# Shaping a minibinder against staphostatin B

Staphostatin B is a small Staphylococcus protein that inhibits the cysteine protease staphopain B. The site considered here spans several of its strands and the adjoining loops, and a 79-residue minibinder met it mainly through two helices.

Target sequence: MDKININVKYLESLSKAEEELLNHFKGEWISQDDSLSVNIRILFAEPSDLEDIYDIKTISTTDNELTLSQTSTQDFVVCLKKKDLQHISYEVMDIEGIGSSKPYLLEKG

Starting binder sequence: MKEEVKEELKNFLILAEKYKKKYGVDIELKVDENIDMYAKMRSKSKAADNIKIMFGYTLLQLAKKAGGKEEFEFEKLEQ

Co-folded model of the target and the binder:
């Protein structure tokens, strides 16, 4: 099983609807074949010790979509999409389009 | 090996070199006589967990187009 940890920096300017969407992604998400686990955490105010912190690049409550980028590694993005209350999709892609994962359907762990 | 596959292999190597130079991700690729593809990725970076998902799938698609099999191995290096 591949285990992915994603630490998302809290953004104070989010609307209530955007914050609710962000909170939907929080927690552990597991693929049906148990080959992939993605754990998403939201970090508030003072993230001092973590190297792997992601900034919100885009958030869309209309498309139920969140795109994350890491400041030190901006050549790829993580795209998360809400599918329903118990499912999200996870995808990683190079911003120049020369490489990407498939969309992984994940279930709430 | 078809020209389309050669071009996509070239793109994979460009991607690997980009991430090696910028982020210290070491990716070794071997292609055998049956056009089976074997890659090993090594990295100390915590971002490598997401990057390995991207490289693994990219290699899988390339090998399928070439008509061969693929094997992808990841080793996380401790500091």
């Amino acid at each position: 099983m591949d285990k992915i940890n994603i630490n998302v920096k809290y953004l104070e300017s989010l609307s209530k609807a955007e914050e609710e969407l962000l909170n939907h992604f929080k927690g552990e998400w597991i693929s049906q074949d148990d080959s992939l686990s993605v754990n998403i955490r939201i970090l508030f105010a003072e993230p001092s010790d973590l190297e792997d912190i992601y900034d919100i690049k885009t958030i869309s409550t209309t498309d139920n979509e969140l795109t994350l980028s890491q400041t030190s590694t901006q050549d790829f993005v993580v795209c998360l999409k809400k599918k329903d209350l118990q499912h999200i999709s996870y995808e990683v892609m190079d911003i120049e389009g020369i490489g990407s994962s498939k969309p992984y359907l994940l279930e709430k762990g | 090996m078809k020209e389309e596959v050669k071009e996509e292999l070239k793109n994979f190597l460009i991607l690997a070199e980009k991430y090696k130079k910028k982020y210290g991700v070491d990716i070794e690729l071997k292609v055998d006589e049956n056009i089976d593809m074997y890659a090993k990725m090594r990295s100390k970076s915590k971002a490598a967990d997401n990057i390995k998902i991207m490289f693994g799938y990219t290699l899988l698609q390339l090998a399928k187009k070439a008509g061969g099999k693929e094997e992808f191995e990841f080793e996380k290096l401790e500091q």

All structures and outcomes here were computed, not measured. Each variant was built on the incumbent, the best design so far, and compared with it. Changes always refer to binder residues.

## The flanks of the site

The first variant was Y19H+I53T. On helix 1, Y19 had hydrogen-bonded to target D75 and D94, while I53 on helix 2 had rested against target D2 and Y104. The pair was predicted to be harmful, and no reliable binding pose emerged. Two smaller, more polar side chains may have covered the site too poorly, though either change could have been responsible.

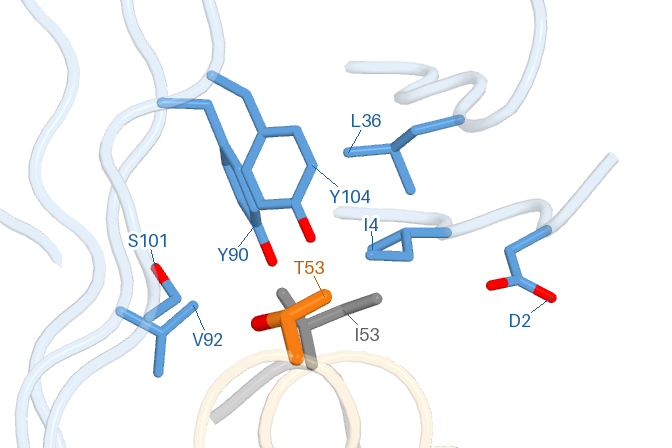
I53T is shown near target D2, I4 and Y104, with the old side chain gray, the new one orange and target residues blue. These views use one predicted model apiece and draw its polar contacts as dashes; some don't hold up in repeat predictions, and the text doesn't count them.

K52N+Y57Q altered helix 2, where K52 had formed a salt bridge with target D2 and Y57 had lain against target S101 and K102. This too was predicted to be harmful, leaving the binder's placement uncertain. Neutral amides can supply neither a charge pair nor a broad aromatic face, which may explain the setback.

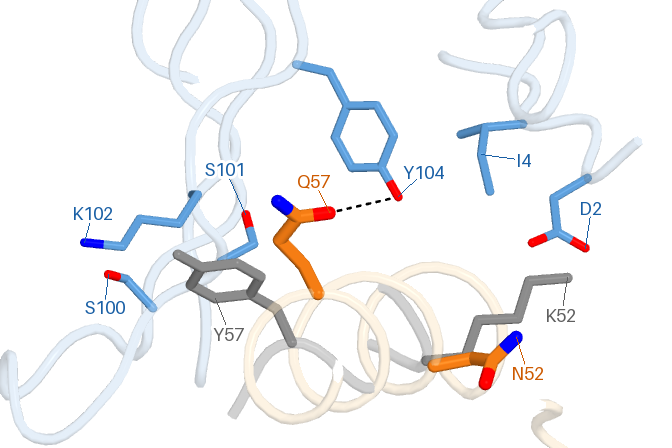
Y57Q and K52N are shown with target D2, S101 and K102.

## The loop before helix 2

In A47R+I51V, the loop residue A47 had only grazed target D52, Q70, T73 and F76, whereas I51 had packed against that same F76. The prediction was that the changes were harmful, with no dependable pose. Arginine may have been hard to accommodate, or valine too short to cover the ring.

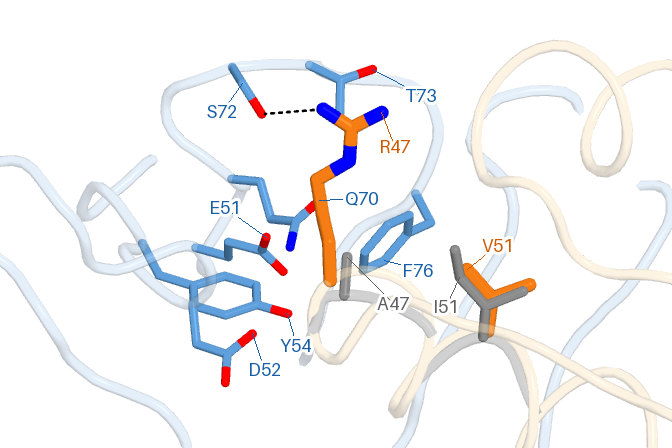
A47R and I51V are shown near target D52, Q70, T73 and F76.

A47L changed that lightly touching alanine alone. It was predicted to be harmless but no improvement, so it was not kept. Leucine reached target T73, and binder Y23 gained a hydrogen bond to the same residue. The position apparently had room for more bulk without rewarding it.

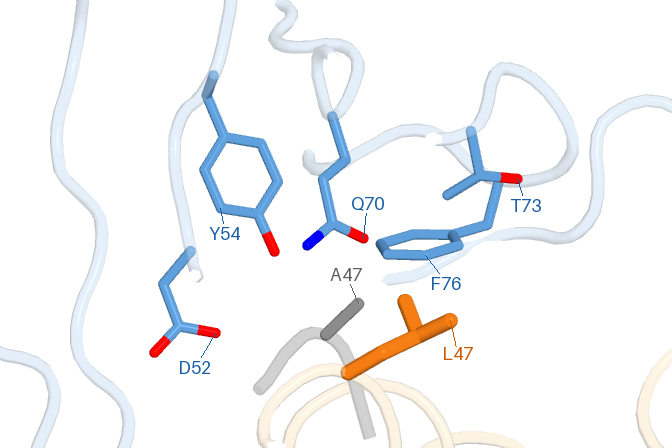
A47L is shown with target Q70, T73 and F76.

## Helix 2 against the strands

I53L swapped the isoleucine beside target D2 and Y104 for its isomer. The change was predicted to be very helpful, and this variant became the incumbent. L53 kept the Y104 contact and met target I4 in place of D2. Binder N50 also reached I4, while binder M54 traded target G99 for F76. Leucine branches farther from the backbone and suits helices better, so it probably seated this helix more snugly on the nonpolar surface.

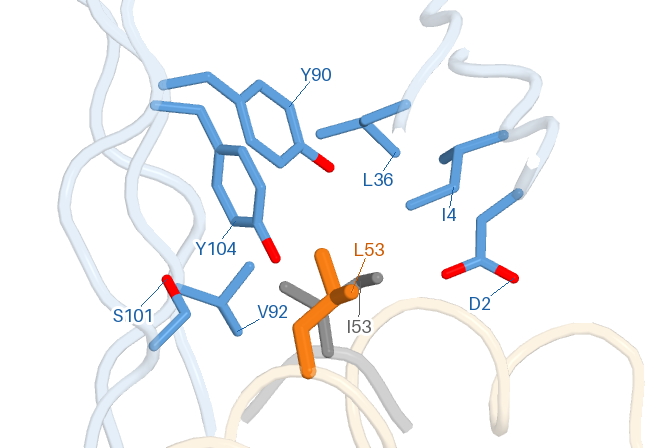
I53L is shown among target D2, I4, L36 and Y104.

D49N+Q61M followed. Binder D49 had touched target I4, and Q61 had had no stable partner. Together the changes were predicted to be harmful. N49 added a hydrogen bond to the backbone of target K3, M61 remained unengaged, and binder M54 left target F76 and V92 for G99. These contacts offered no clear explanation.

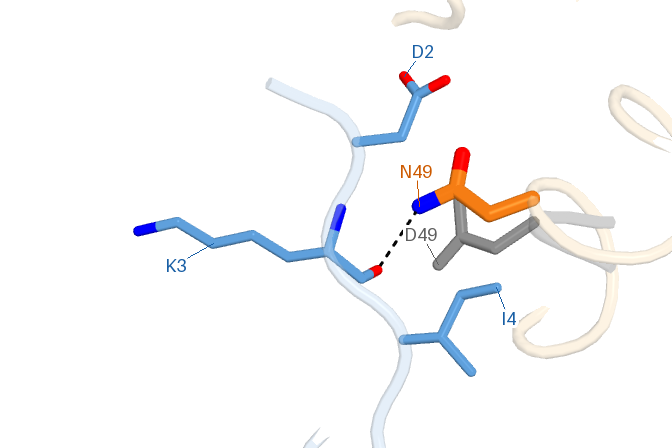
D49N is shown beside target D2, K3 and I4.

I51T+L53N replaced the side chains covering target F76 and target I4 and Y104, respectively. The combination was predicted to be very harmful, and the complex could not be modelled with confidence. A likely reason is that burying polar groups against nonpolar surfaces strips them of water with little compensation.

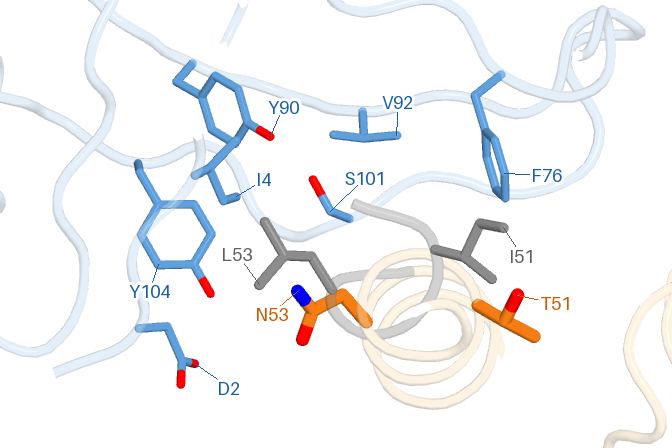
L53N and I51T are shown with target I4, F76 and Y104.

## Helix 1 and the middle of helix 2

Y19F+L60Y removed the hydroxyl from Y19, which had hydrogen-bonded to target D94 and the D75 backbone, and changed L60, which had made no lasting contact. The pair was predicted to be helpful and was carried into a new incumbent. F19 packed against target D75 and F76, binder Y23 picked up a bond to the D75 backbone, and Y60 found no steady partner. Ring packing may have mattered more than the hydroxyl, although an indirect benefit from Y60 could not be excluded.

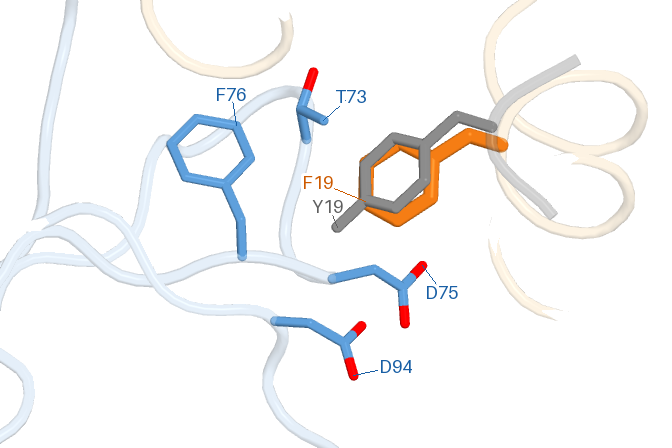
Y19F is shown near target D75, F76 and D94.

L15G removed a side chain that had leaned on target D94 and I98. Its predicted effect was harmful. G15 held no contact, binder K18 lost its salt bridges to target D75 and D94, and both K18 and F19 of the binder now touched target I98. Leucine had probably helped position helix 1, and glycine also tends to weaken helices.

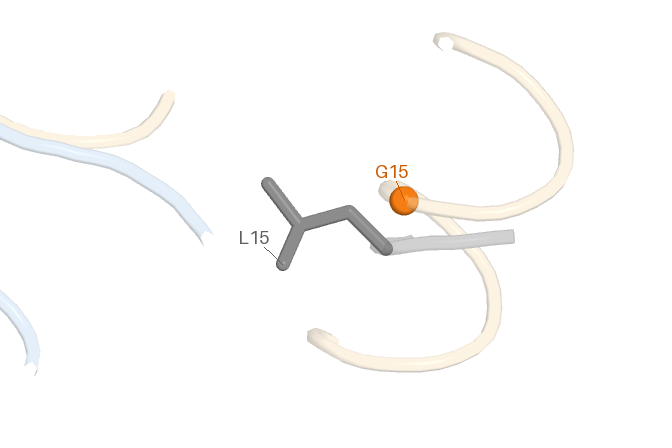
L15G is shown with the old binder laid onto the new pose, where no target residue is close enough to be drawn.

L53N+M54F changed two neighbors on helix 2. In the incumbent, L53 had touched target L36 and Y104, and M54 had stretched along target M93, D94, G99 and S100. This variant was predicted to be severely harmful and yielded no trustworthy pose. Asparagine at 53 again accompanied a large decline, but a rigid ring replacing flexible methionine may also have fitted badly.

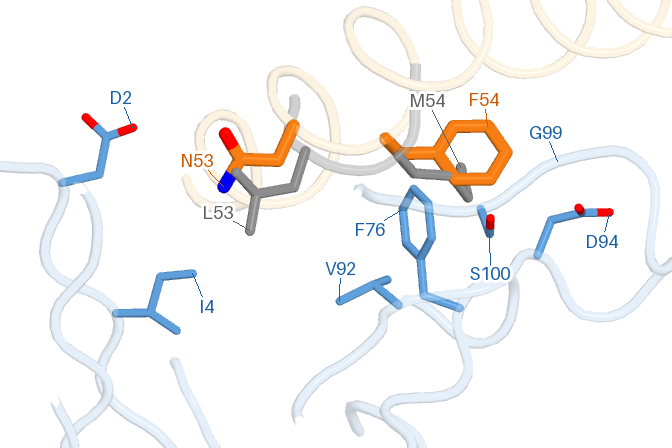
M54F and L53N are shown with target I4, F76, V92, D94 and G99.

K18P replaced the lysine that had formed salt bridges with target D75, D94 and E96. It was predicted to be harmful. P18 touched only target I98, and binder L15 lost its contacts, although binder K22 took over the bridges to D94 and E96. The missing charge and proline's tendency to distort helices probably both contributed.

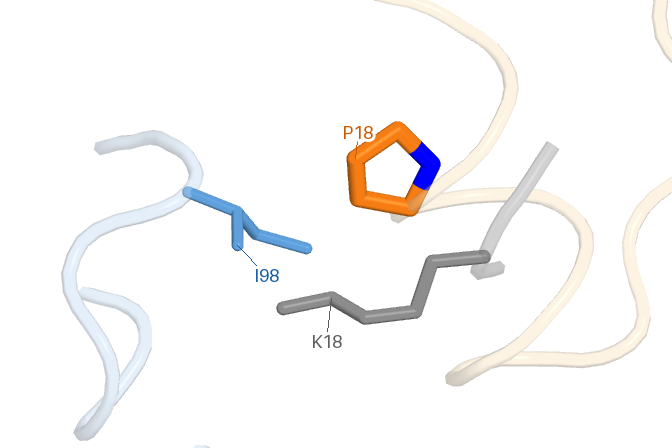
K18P is shown near target I98, with the old binder laid onto the new pose.

K18E+I51P reversed the charge facing those three acids and put proline where I51 had covered target F76. The result was predicted to be very harmful, with no credible pose. Charge repulsion and a disturbed helix 2 were each plausible causes.

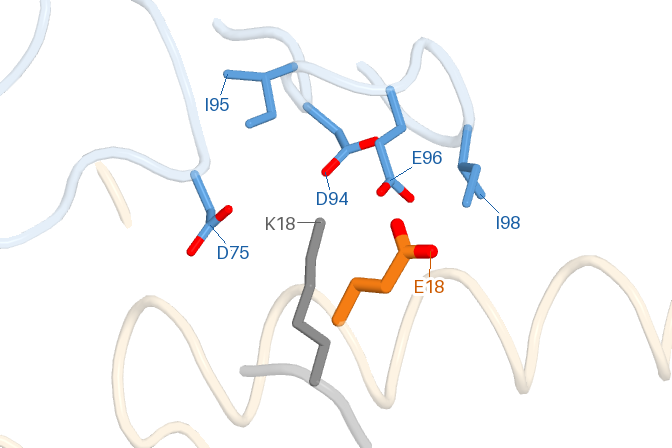
K18E is shown near target D75, D94 and E96, with the variant laid onto the earlier design's pose.

## Along helix 2

K46M+L53Q changed the loop lysine touching target E51 and the leucine against target L36 and Y104. Prediction marked the pair as strongly harmful. M46 still touched E51, and Q53 hydrogen-bonded to target D2 and Y104, but the L36 contact disappeared and binder I51 came off target F76. As with the other polar replacements at 53, nonpolar packing seemed hard to replace, though the lost charge at 46 may have contributed.

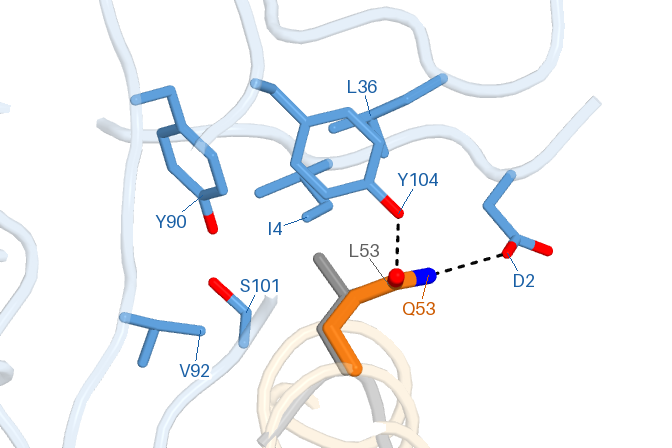
L53Q is shown among target D2, I4, L36 and Y104.

Y57V shrank the side chain lying along target S100, S101 and K102. On its own, this was predicted to be harmful. V57 retained S101 and K102 but no longer reached S100, and new contacts elsewhere on helix 2 did not compensate. The loop probably suited a broad ring better than a short, branched group.

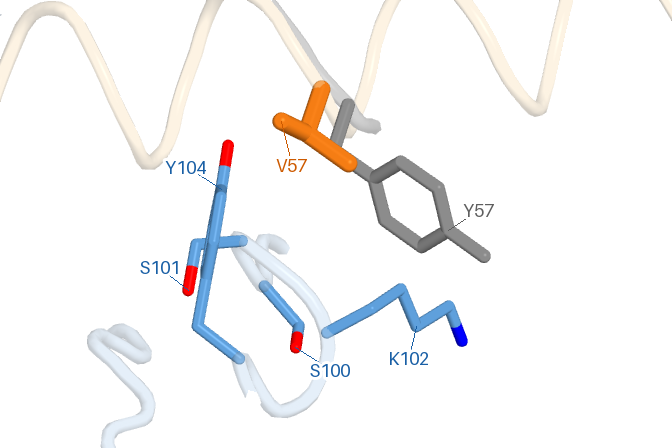
Y57V is shown beside target S100, S101 and K102.

N50Y+Y57E changed that same tyrosine along with N50, which had hydrogen-bonded to target Y54 and Y90 while nestled among target I4, F76 and V92. The variant was predicted to be very harmful. The binder shifted, Y50 kept the bond to Y54 but not Y90, and E57 touched only target K102. Crowding at 50 may have compounded the loss of the ring at 57.

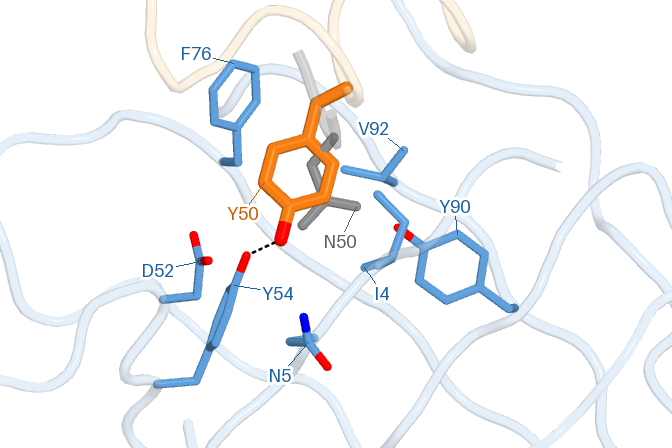
N50Y is shown among target I4, Y54, F76, Y90 and V92.

## The acidic patches

K18R+D49K changed the lysine bridging target D75, D94 and E96, and the binder aspartate that had touched target I4 close to the like-charged target D2. These changes were predicted to be helpful, and both entered the incumbent. R18 preserved all three bridges and packed against E96, while K49 kept I4 and hydrogen-bonded to the target K3 backbone. Arginine's broad charged group and relief of repulsion may each have helped. However, N49 had also removed the negative charge and made that bond in an unfavorable variant, so neither feature guaranteed a gain.

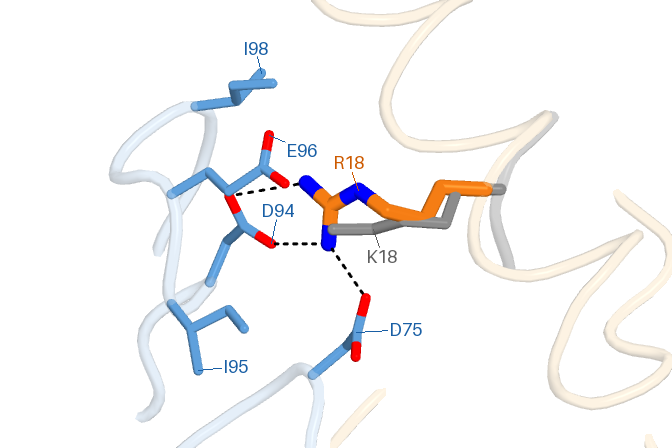
K18R is shown facing target D75, D94 and E96.

K22F put a ring in place of a lysine that had formed a salt bridge with target D75. It was predicted to be harmful. F22 still touched D75, but the bridge vanished, as did binder Y23's hydrogen bonds to target Q74 and D75. The positive charge probably helped hold this polar network together.

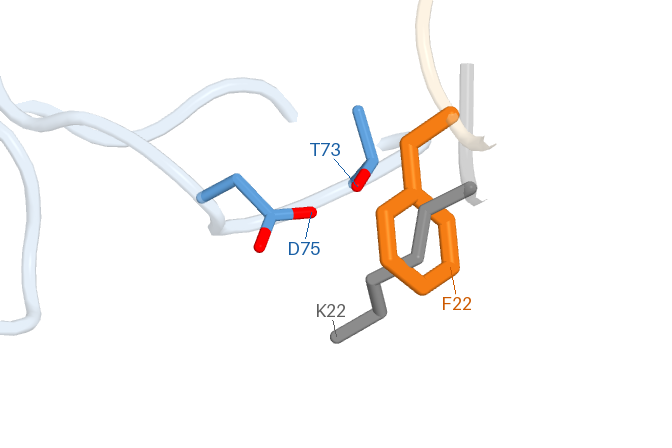
K22F is shown near target T73 and D75.

L15M+K22R changed the leucine against target D94 and I98 and the lysine paired with target D75. The pair was predicted to be harmless, with no gain, and the incumbent stayed. M15 kept both contacts and added target G99, while R22 maintained the salt bridge. Preserving nonpolar bulk and positive charge appeared sufficient.

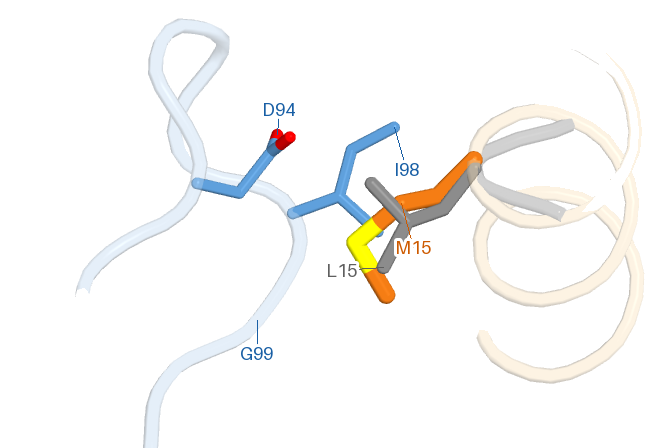
L15M is shown with target D94, I98 and G99.

## The whole interface

The best design overall carried K18R+Y19F+D49K+I53L+L60Y. It was predicted to be far better than the starting binder, with a confidently modelled interface.

Final binder sequence: MKEEVKEELKNFLILAERFKKKYGVDIELKVDENIDMYAKMRSKSKAAKNIKLMFGYTLYQLAKKAGGKEEFEFEKLEQ

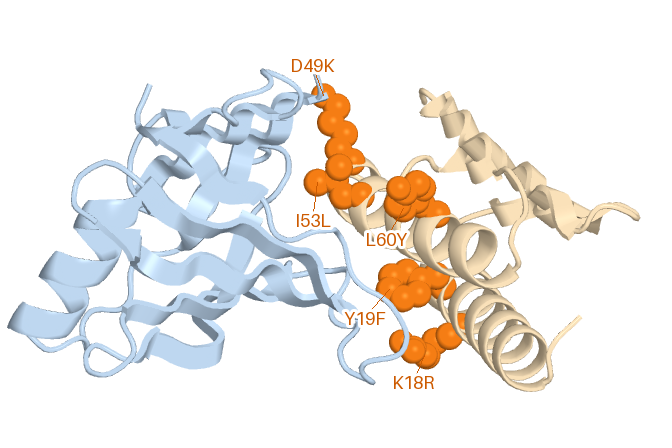
The final complex is shown with the target pale blue, the binder pale orange and the side chains that differ from the start as orange spheres.

On helix 2, the predictions favored leucine at binder position 53, against target I4, L36 and Y104. They also favored tyrosine at 57, along the loop bearing target S101 and K102. Evidence from paired changes supported keeping a compact hydrogen-bonding N50 toward target Y54 and Y90, a nonpolar I51 on target F76, a positive K52 beside target D2 and a flexible M54 near target G99.

On helix 1, the predictions favored positive side chains at 18 and 22, facing the target's acidic D75, D94 and E96, and leucine or methionine at 15, against target I98. Binder Y23 supplied hydrogen bonds around target D75. Binder F19, K49 and Y60 belonged to favorable pairs, but their individual worth remained unresolved.

The predictions argued against polar residues at 53, glycine or proline at the helical contacts tested, and negative charge facing the target's acids. They favored a binder that covered the nonpolar strand surface closely and met the acidic rim with positive charge.